User: The target is the addiction module toxin RelE from the Microgenomates group, and the binder is a 63-residue minibinder.

Target: MFKYEFTSKSLKQLRKLDRNIQFKIINKLDEICSHEKLSANANIEHLTNFKIGEYRTRIGNYRIIFDLENDTLVILKVGHRKDVYK

Starting design: QERIMSEEDEYLFRALVRQYMSRIDKALEEGSPEALREAGDTFAELVDFVQTFFAKILREAAQ

A model of the two together, with the target as the first chain:
Amino acid sequence: MFKYEFTSKSLKQLRKLDRNIQFKIINKLDEICSHEKLSANANIEHLTNFKIGEYRTRIGNYRIIFDLENDTLVILKVGHRKDVYK
Amino acid sequence: QERIMSEEDEYLFRALVRQYMSRIDKALEEGSPEALREAGDTFAELVDFVQTFFAKILREAAQ
Repeated sequence: MFKYEFTSKSLKQLRKLDRNIQFKIINKLDEICSHEKLSANANIEHLTNFKIGEYRTRIGNYRIIFDLENDTLVILKVGHRKDVYK
Repeated sequence: QERIMSEEDEYLFRALVRQYMSRIDKALEEGSPEALREAGDTFAELVDFVQTFFAKILREAAQ
């Protein structure tokens, strides 16, 4: 089982999004963390460029960038695809 | 049924509370200024979230 947590920075990013998008992101993270293996999630990509983070997942036009530390997804960035990579 | 939050808002609220509890637990274990600051940052976001509902409640009570 996995857990997730936001950094102070990514939490501020989350809170700036529309409320329904915040819900969808949290719901997605709970769903990802319900699996015993990260690879069981079809929508997770391992990034080859670690400048922004190790993994990415998406919900529509929004992206979630995170590192995996032990059993915890440390959320580094959340935002619209046009903003999150900048 | 009279709700101050939608079910989606309640779900999000519970997620913020969960992260706050985790940060507090970490701060108590480590006792570091950094862990306390992180717990405080989470608390500030939780308070901000809740205050959006207080404004709504006060407006409705005033009419």

How does the design sit?

Advisor: All structures and binding effects here are computed, and none come from measurements. The binder's first helix lays Y11, L12 and A15 against the target helix carrying F23 and I26, while R18, Q19 and R23 reach the target strand from Y4 to F6. The second helix faces target S8, L11, R15 and R19.

User: Each substitution is in the binder, made on the parent sequence, the best so far. A15 touches target I26, and R23 pairs with target E5 and hydrogen-bonds to the F6 backbone. What does A15M/R23E do to engagement?

Advisor: Probably weaker engagement. M15 adds target Y4 and F6, but E23 loses both polar links, which may outweigh the extra packing.

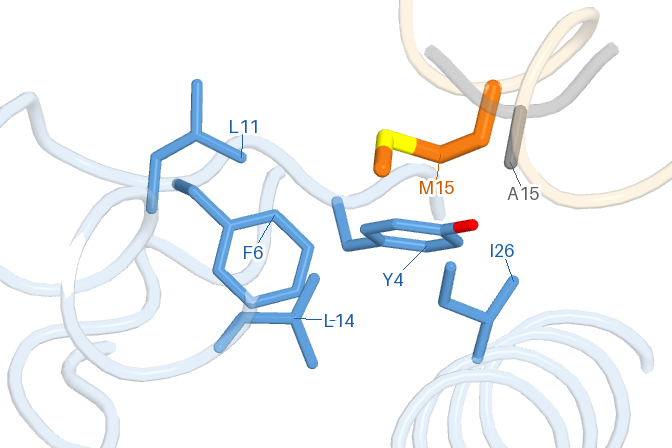
A15M near target Y4, F6 and I26, with old side chains gray, new ones orange and target residues blue. Here and below, any dashes link polar atoms that lie close in one sampled model; a bond that most other predictions lack is treated as absent in the text.

User: E8 rests on target F23, D9 pairs with target R19, and F53 grazes that arginine. Will the target be bound less tightly after E8S/D9K/F53Y?

Advisor: Yes, far less tightly, by prediction, with no reliable pose. K9 may repel target R19, though it isn't tested alone.

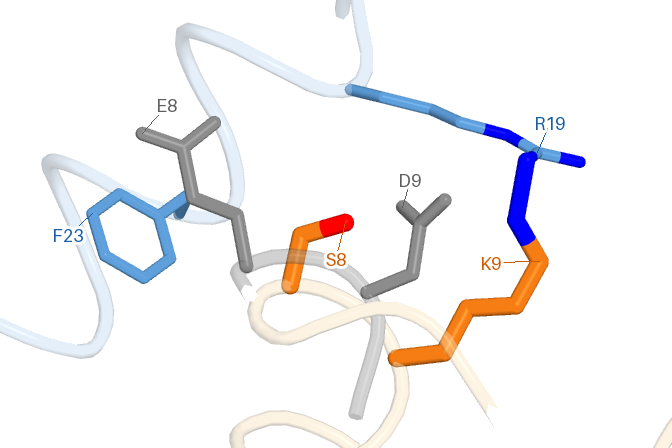
E8S and D9K beside target R19 and F23.

User: Y11 lies on target F23, I26 and N27 and hydrogen-bonds to D30; E38 brushes target S8. Does E8S/Y11M/E38D strengthen binding?

Advisor: No, predicted binding gets weaker. S8 and M11 keep the packing partners, but methionine cannot replace the hydroxyl's bond to target D30, a plausible cost.

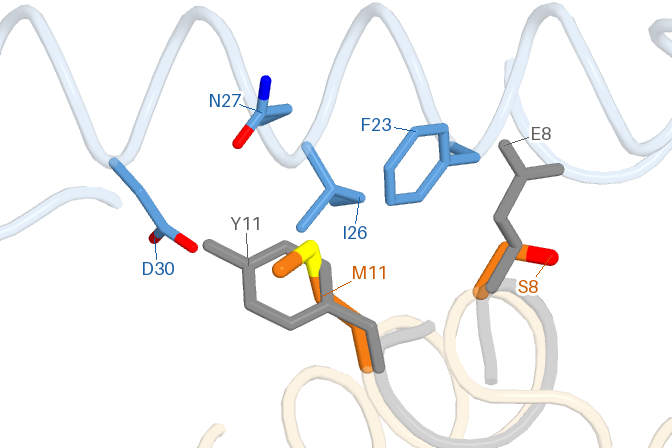
Y11M and E8S with target F23, I26, N27 and D30.

User: L16 skims target L11 and R15, while Q19 meets target E5 and F6, bonding to the F6 backbone. Does L16K/Q19N weaken binding?

Advisor: Yes, severely in the model, which finds no dependable pose. Placing lysine between a leucine and an arginine may be unfavorable.

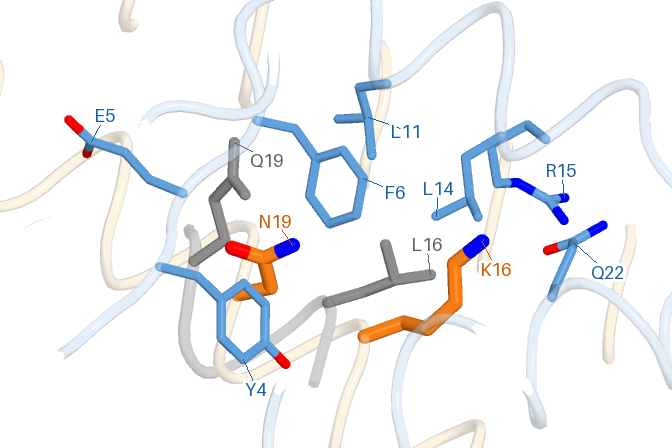
Q19N and L16K, overlaid on the earlier pose, near target F6, L11 and R15.

User: E45 lies against target L11 and R15. What follows from shortening it, along with R23 and E38, in R23N/E38D/E45D?

Advisor: Probably much weaker engagement, with the placement uncertain. Losing R23's salt bridge to target E5 could contribute.

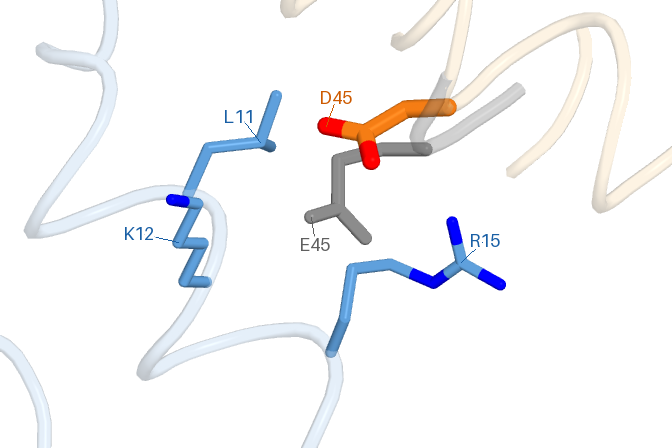
E45D beside target L11, K12 and R15.

User: Neither Q51 nor F54, in the second helix, steadily touches the target. Is binding looser after Q51R/F54L?

Advisor: No, it is predicted to be tighter, and this candidate becomes the parent sequence. The new residues make no steady contact either, so the interface offers no explanation.

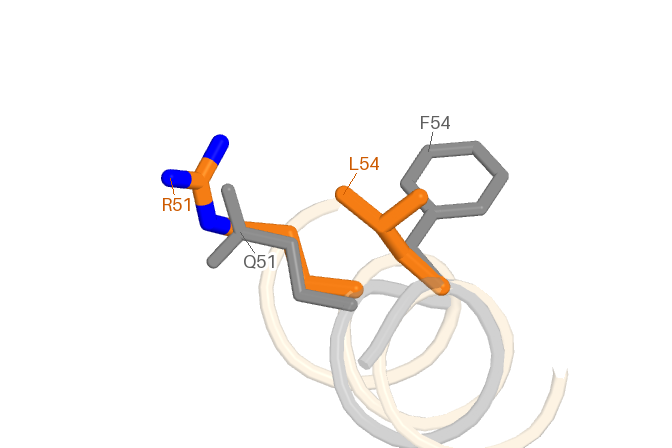
Q51R and F54L, with no target residue close enough to draw.

User: R18 hydrogen-bonds to target Y4 and pairs with target D30. Does R18S/E45N, which also alters the residue on target L11 and R15, strengthen binding?

Advisor: No, computed binding gets far weaker, and no clear pose emerges. Serine is presumably too short to span target Y4 and D30, though E45N may share the blame.

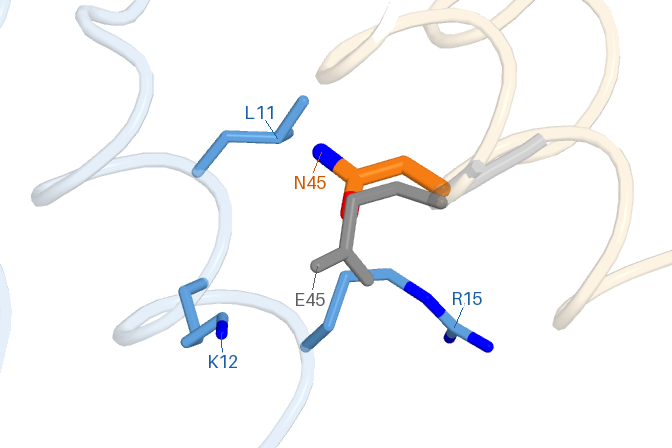
E45N, overlaid on the earlier pose, with target L11, K12 and R15.

User: D9 pairs with target R19, and S22 just reaches target E5. Does D9E/S22Y weaken binding?

Advisor: Yes, it is expected to. E9 keeps the salt bridge, Y22 leans on target E5 and Q19 gains target Y4, but L12 loses target R19, F23 and I26. The bulkier residues may shift the helix.

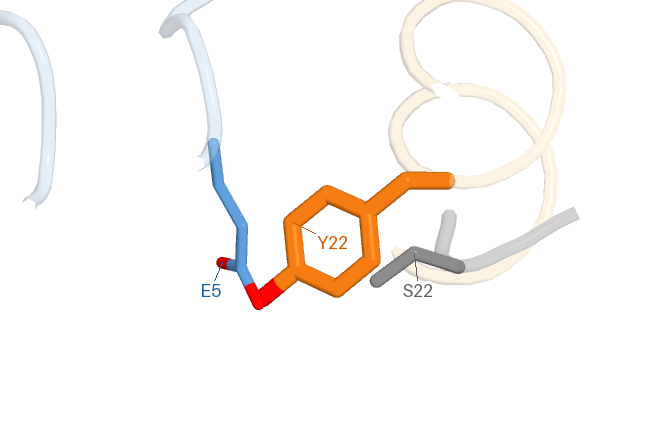
S22Y next to target E5.

User: What about E8S/E45R, changing the glutamates on target F23 and on target L11 and R15?

Advisor: Probably much weaker engagement, without a trustworthy pose. E8S appeared in a milder loss earlier, so suspicion falls on an arginine facing positive target K12 and R15.

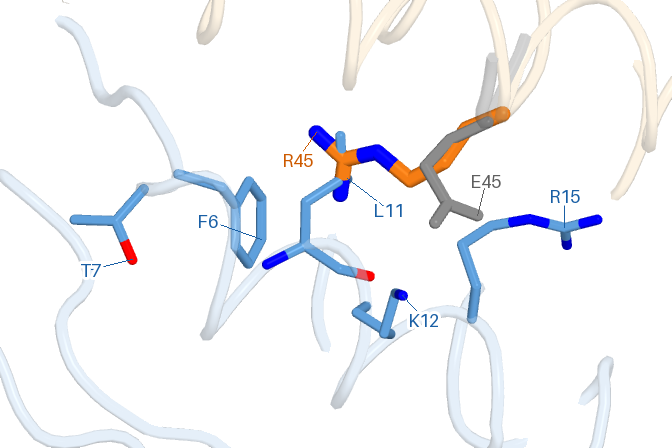
E45R, overlaid on the earlier pose, near target L11, K12 and R15.

User: E38 brushes target S8, and D48 pairs with target R15. Is the target held less tightly after E38N/D48S?

Advisor: No, about equally tightly in the model, so the parent sequence stays. N38 and S48 only graze those partners, suggesting that this salt bridge is dispensable.

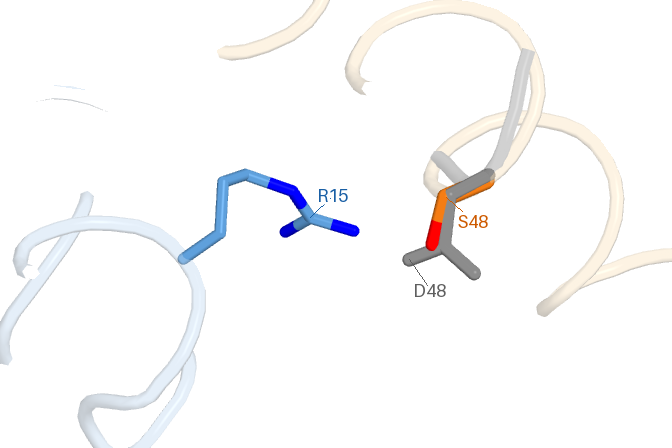
D48S beside target R15.

User: L12 nestles against target R19, Q22, F23 and I26, with E8 also on F23. Does E8Q/L12T strengthen binding?

Advisor: No, predicted binding drops sharply, and the pose is unresolved. Short, polar threonine probably covers this greasy patch poorly.

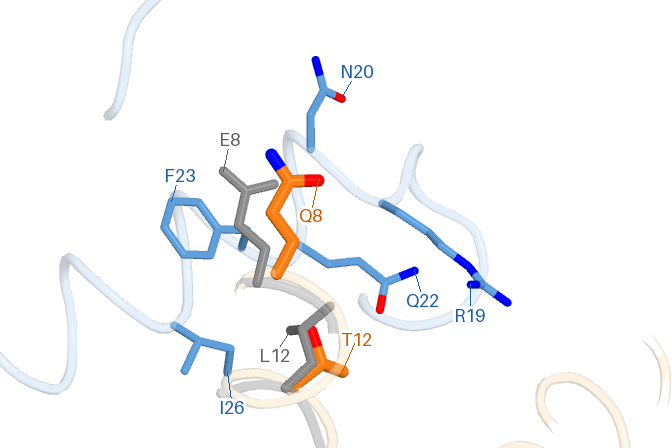
L12T and E8Q near target R19, Q22, F23 and I26.

User: Y11 bonds to target D30, while K26 has no steady partner. Does Y11K/K26R weaken binding?

Advisor: No, modelled binding looks about unchanged, and the candidate is not kept. K11 still lies along target F23 and I26, bonds to N27 and pairs with D30, while R26 pairs with target E5. Lysine's long chain and charged tip may stand in for tyrosine.

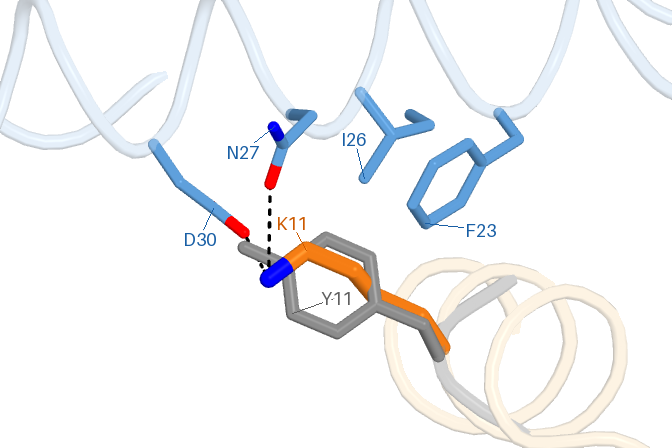
Y11K with target F23, I26, N27 and D30.

User: Q19 bonds to the target F6 backbone, and R51 and L54 lack steady contacts. What is the consequence of Q19N/R51Q/L54F?

Advisor: Probably weaker engagement. N19 keeps that bond, and R18 and E38 gain contacts with target Y4 and S8, respectively. Undoing the earlier gain at 51 and 54 could be reason enough.

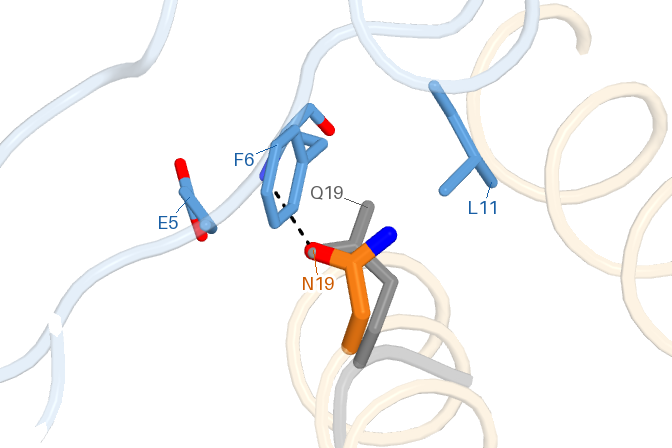
Q19N near target E5, F6 and L11.

User: E8 and Y11 share target F23, and Y11's hydroxyl reaches target D30. Will binding be looser after E8M/Y11F?

Advisor: Yes, far looser by prediction, with no settled pose. Like methionine, and unlike lysine, phenylalanine offers target D30 no polar partner, although E8M may also matter.

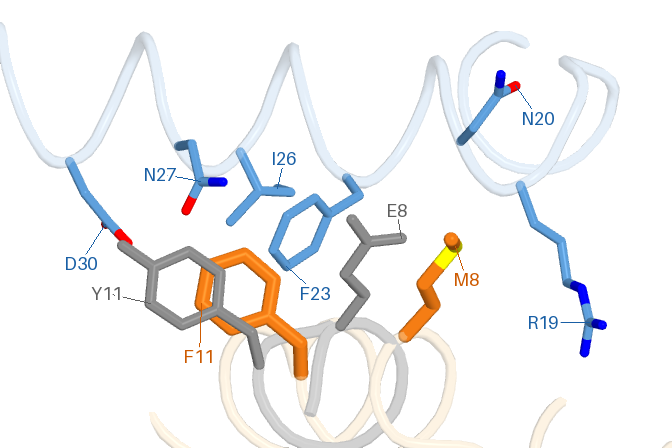
Y11F and E8M near target F23, I26, N27 and D30.

User: T52 hydrogen-bonds to target R19; A27 and K56 make no steady contact. Does A27Q/T52E/K56R strengthen binding?

Advisor: Yes, it strengthens predicted binding, giving a new parent sequence. E52 pairs with target R15, R56 lies against target R19 despite their like charges, and Q27 grazes target S8. Q19 gains target Y4 and L11, while L12 loses target F23 and I26, and A15 slips off I26. The new salt bridge may help, but it isn't isolated.

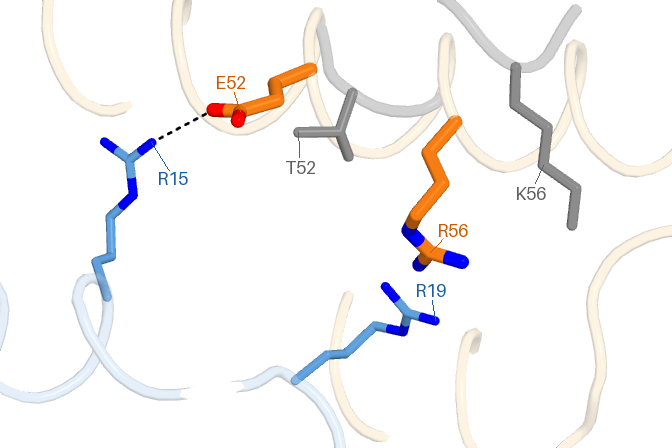
T52E and K56R with target R15 and R19.

User: A15 now only skims target Y4 and I26, and E8 remains on target F23. Does E8A/A15E weaken binding?

Advisor: Yes, greatly, in the prediction. A8 still touches target F23 and E15 bonds to target Y4, but Y11 loses target N27. Burying a charge against target I26 may be costly.

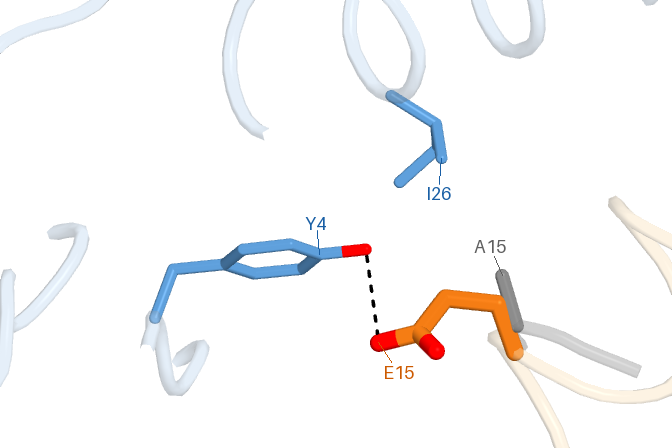
A15E beside target Y4 and I26.

User: L12 now rests on target R19 and Q22, and L28 has no steady target contact. How does L12M/L28I affect engagement?

Advisor: Probably stronger engagement, and both substitutions join the parent sequence. M12 touches target Q22, F23 and I26, while I28 stays clear. Flexible methionine seems to recover the hydrophobic packing leucine had lost.

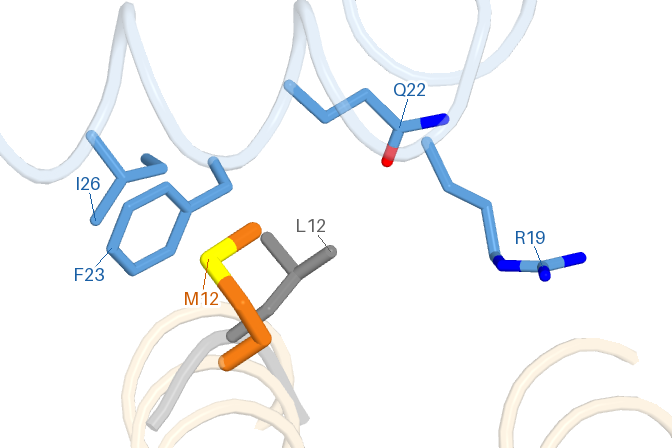
L12M with target R19, Q22, F23 and I26.

User: L16 lightly touches target L11, L14, R15, Q22 and I26, and E45 now pairs with target K12. Is the target bound less tightly after L16F/E45D?

Advisor: No, about equally tightly by computation, so neither is adopted. F16 sits more fully on target L11, L14, R15 and Q22, while D45 loses the salt bridge. The effects may cancel.

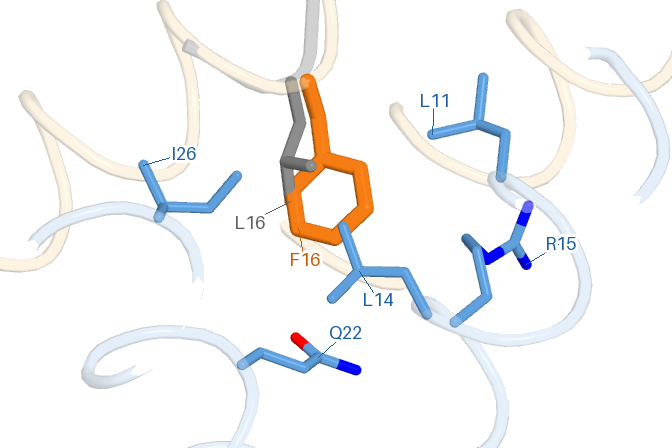
L16F among target L11, L14, R15, Q22 and I26.

User: With E8 on target F23, S22 near target E5 and E45 paired with target K12, does E8D/S22D/E45K strengthen binding?

Advisor: No, predicted binding gets weaker. D8 keeps target F23, but D22 and K45 have no steady contacts. Each puts a like charge near its former partner, which may explain it.

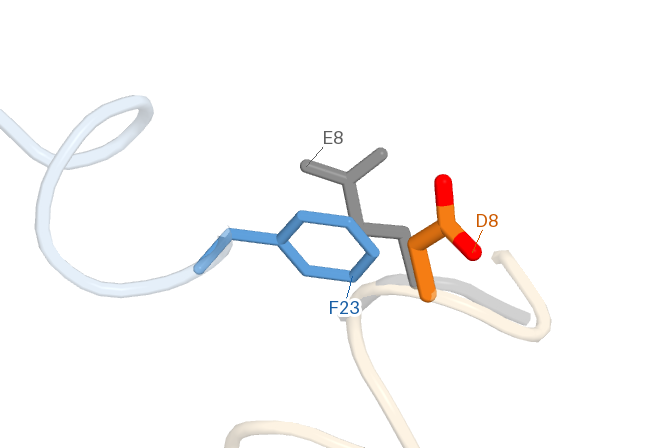
E8D beside target F23.

User: Which design comes out best, and what does this target want?

Advisor: The best carries L12M/A27Q/L28I/Q51R/T52E/F54L/K56R. It is predicted to bind far better than the start, with a confidently modelled interface.

Final design: QERIMSEEDEYMFRALVRQYMSRIDKQIEEGSPEALREAGDTFAELVDFVREFLARILREAAQ

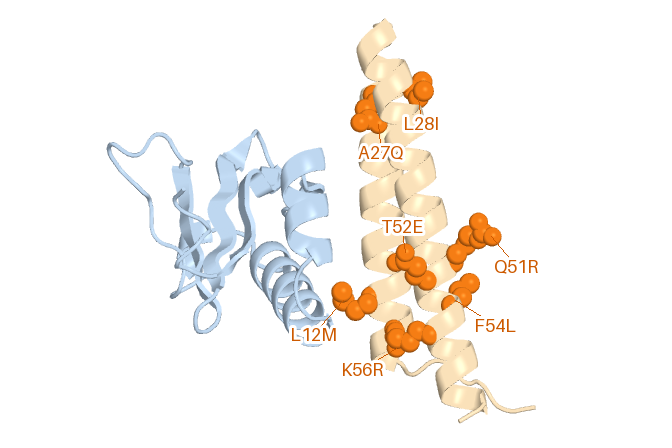
The final complex, target pale blue and binder pale orange, with side chains that differ from the start as orange spheres.

Since substitutions came in groups, the lessons are inferences. The predictions favor covering target F23 and I26 with a flexible hydrophobic residue at binder 12 and a long side chain at 11 whose polar tip reaches target D30. E8 borders this patch. Along the target strand, they favor Q19 for backbone hydrogen bonds and positive residues near E5: in the final model, K26 pairs with it while R23 meets target T7 and S8. Binder Y20 covers target L11, F49 and R56 lie on target R15 and R19, and E45 pairs with target K12.

The predictions also favor keeping R18, a small residue at 15 and a hydrophobic one at 16. They disfavor positive charge at 9, 16 or 45, acids at 15, 22 or 23, a short polar residue at 12, and a purely nonpolar one at 11.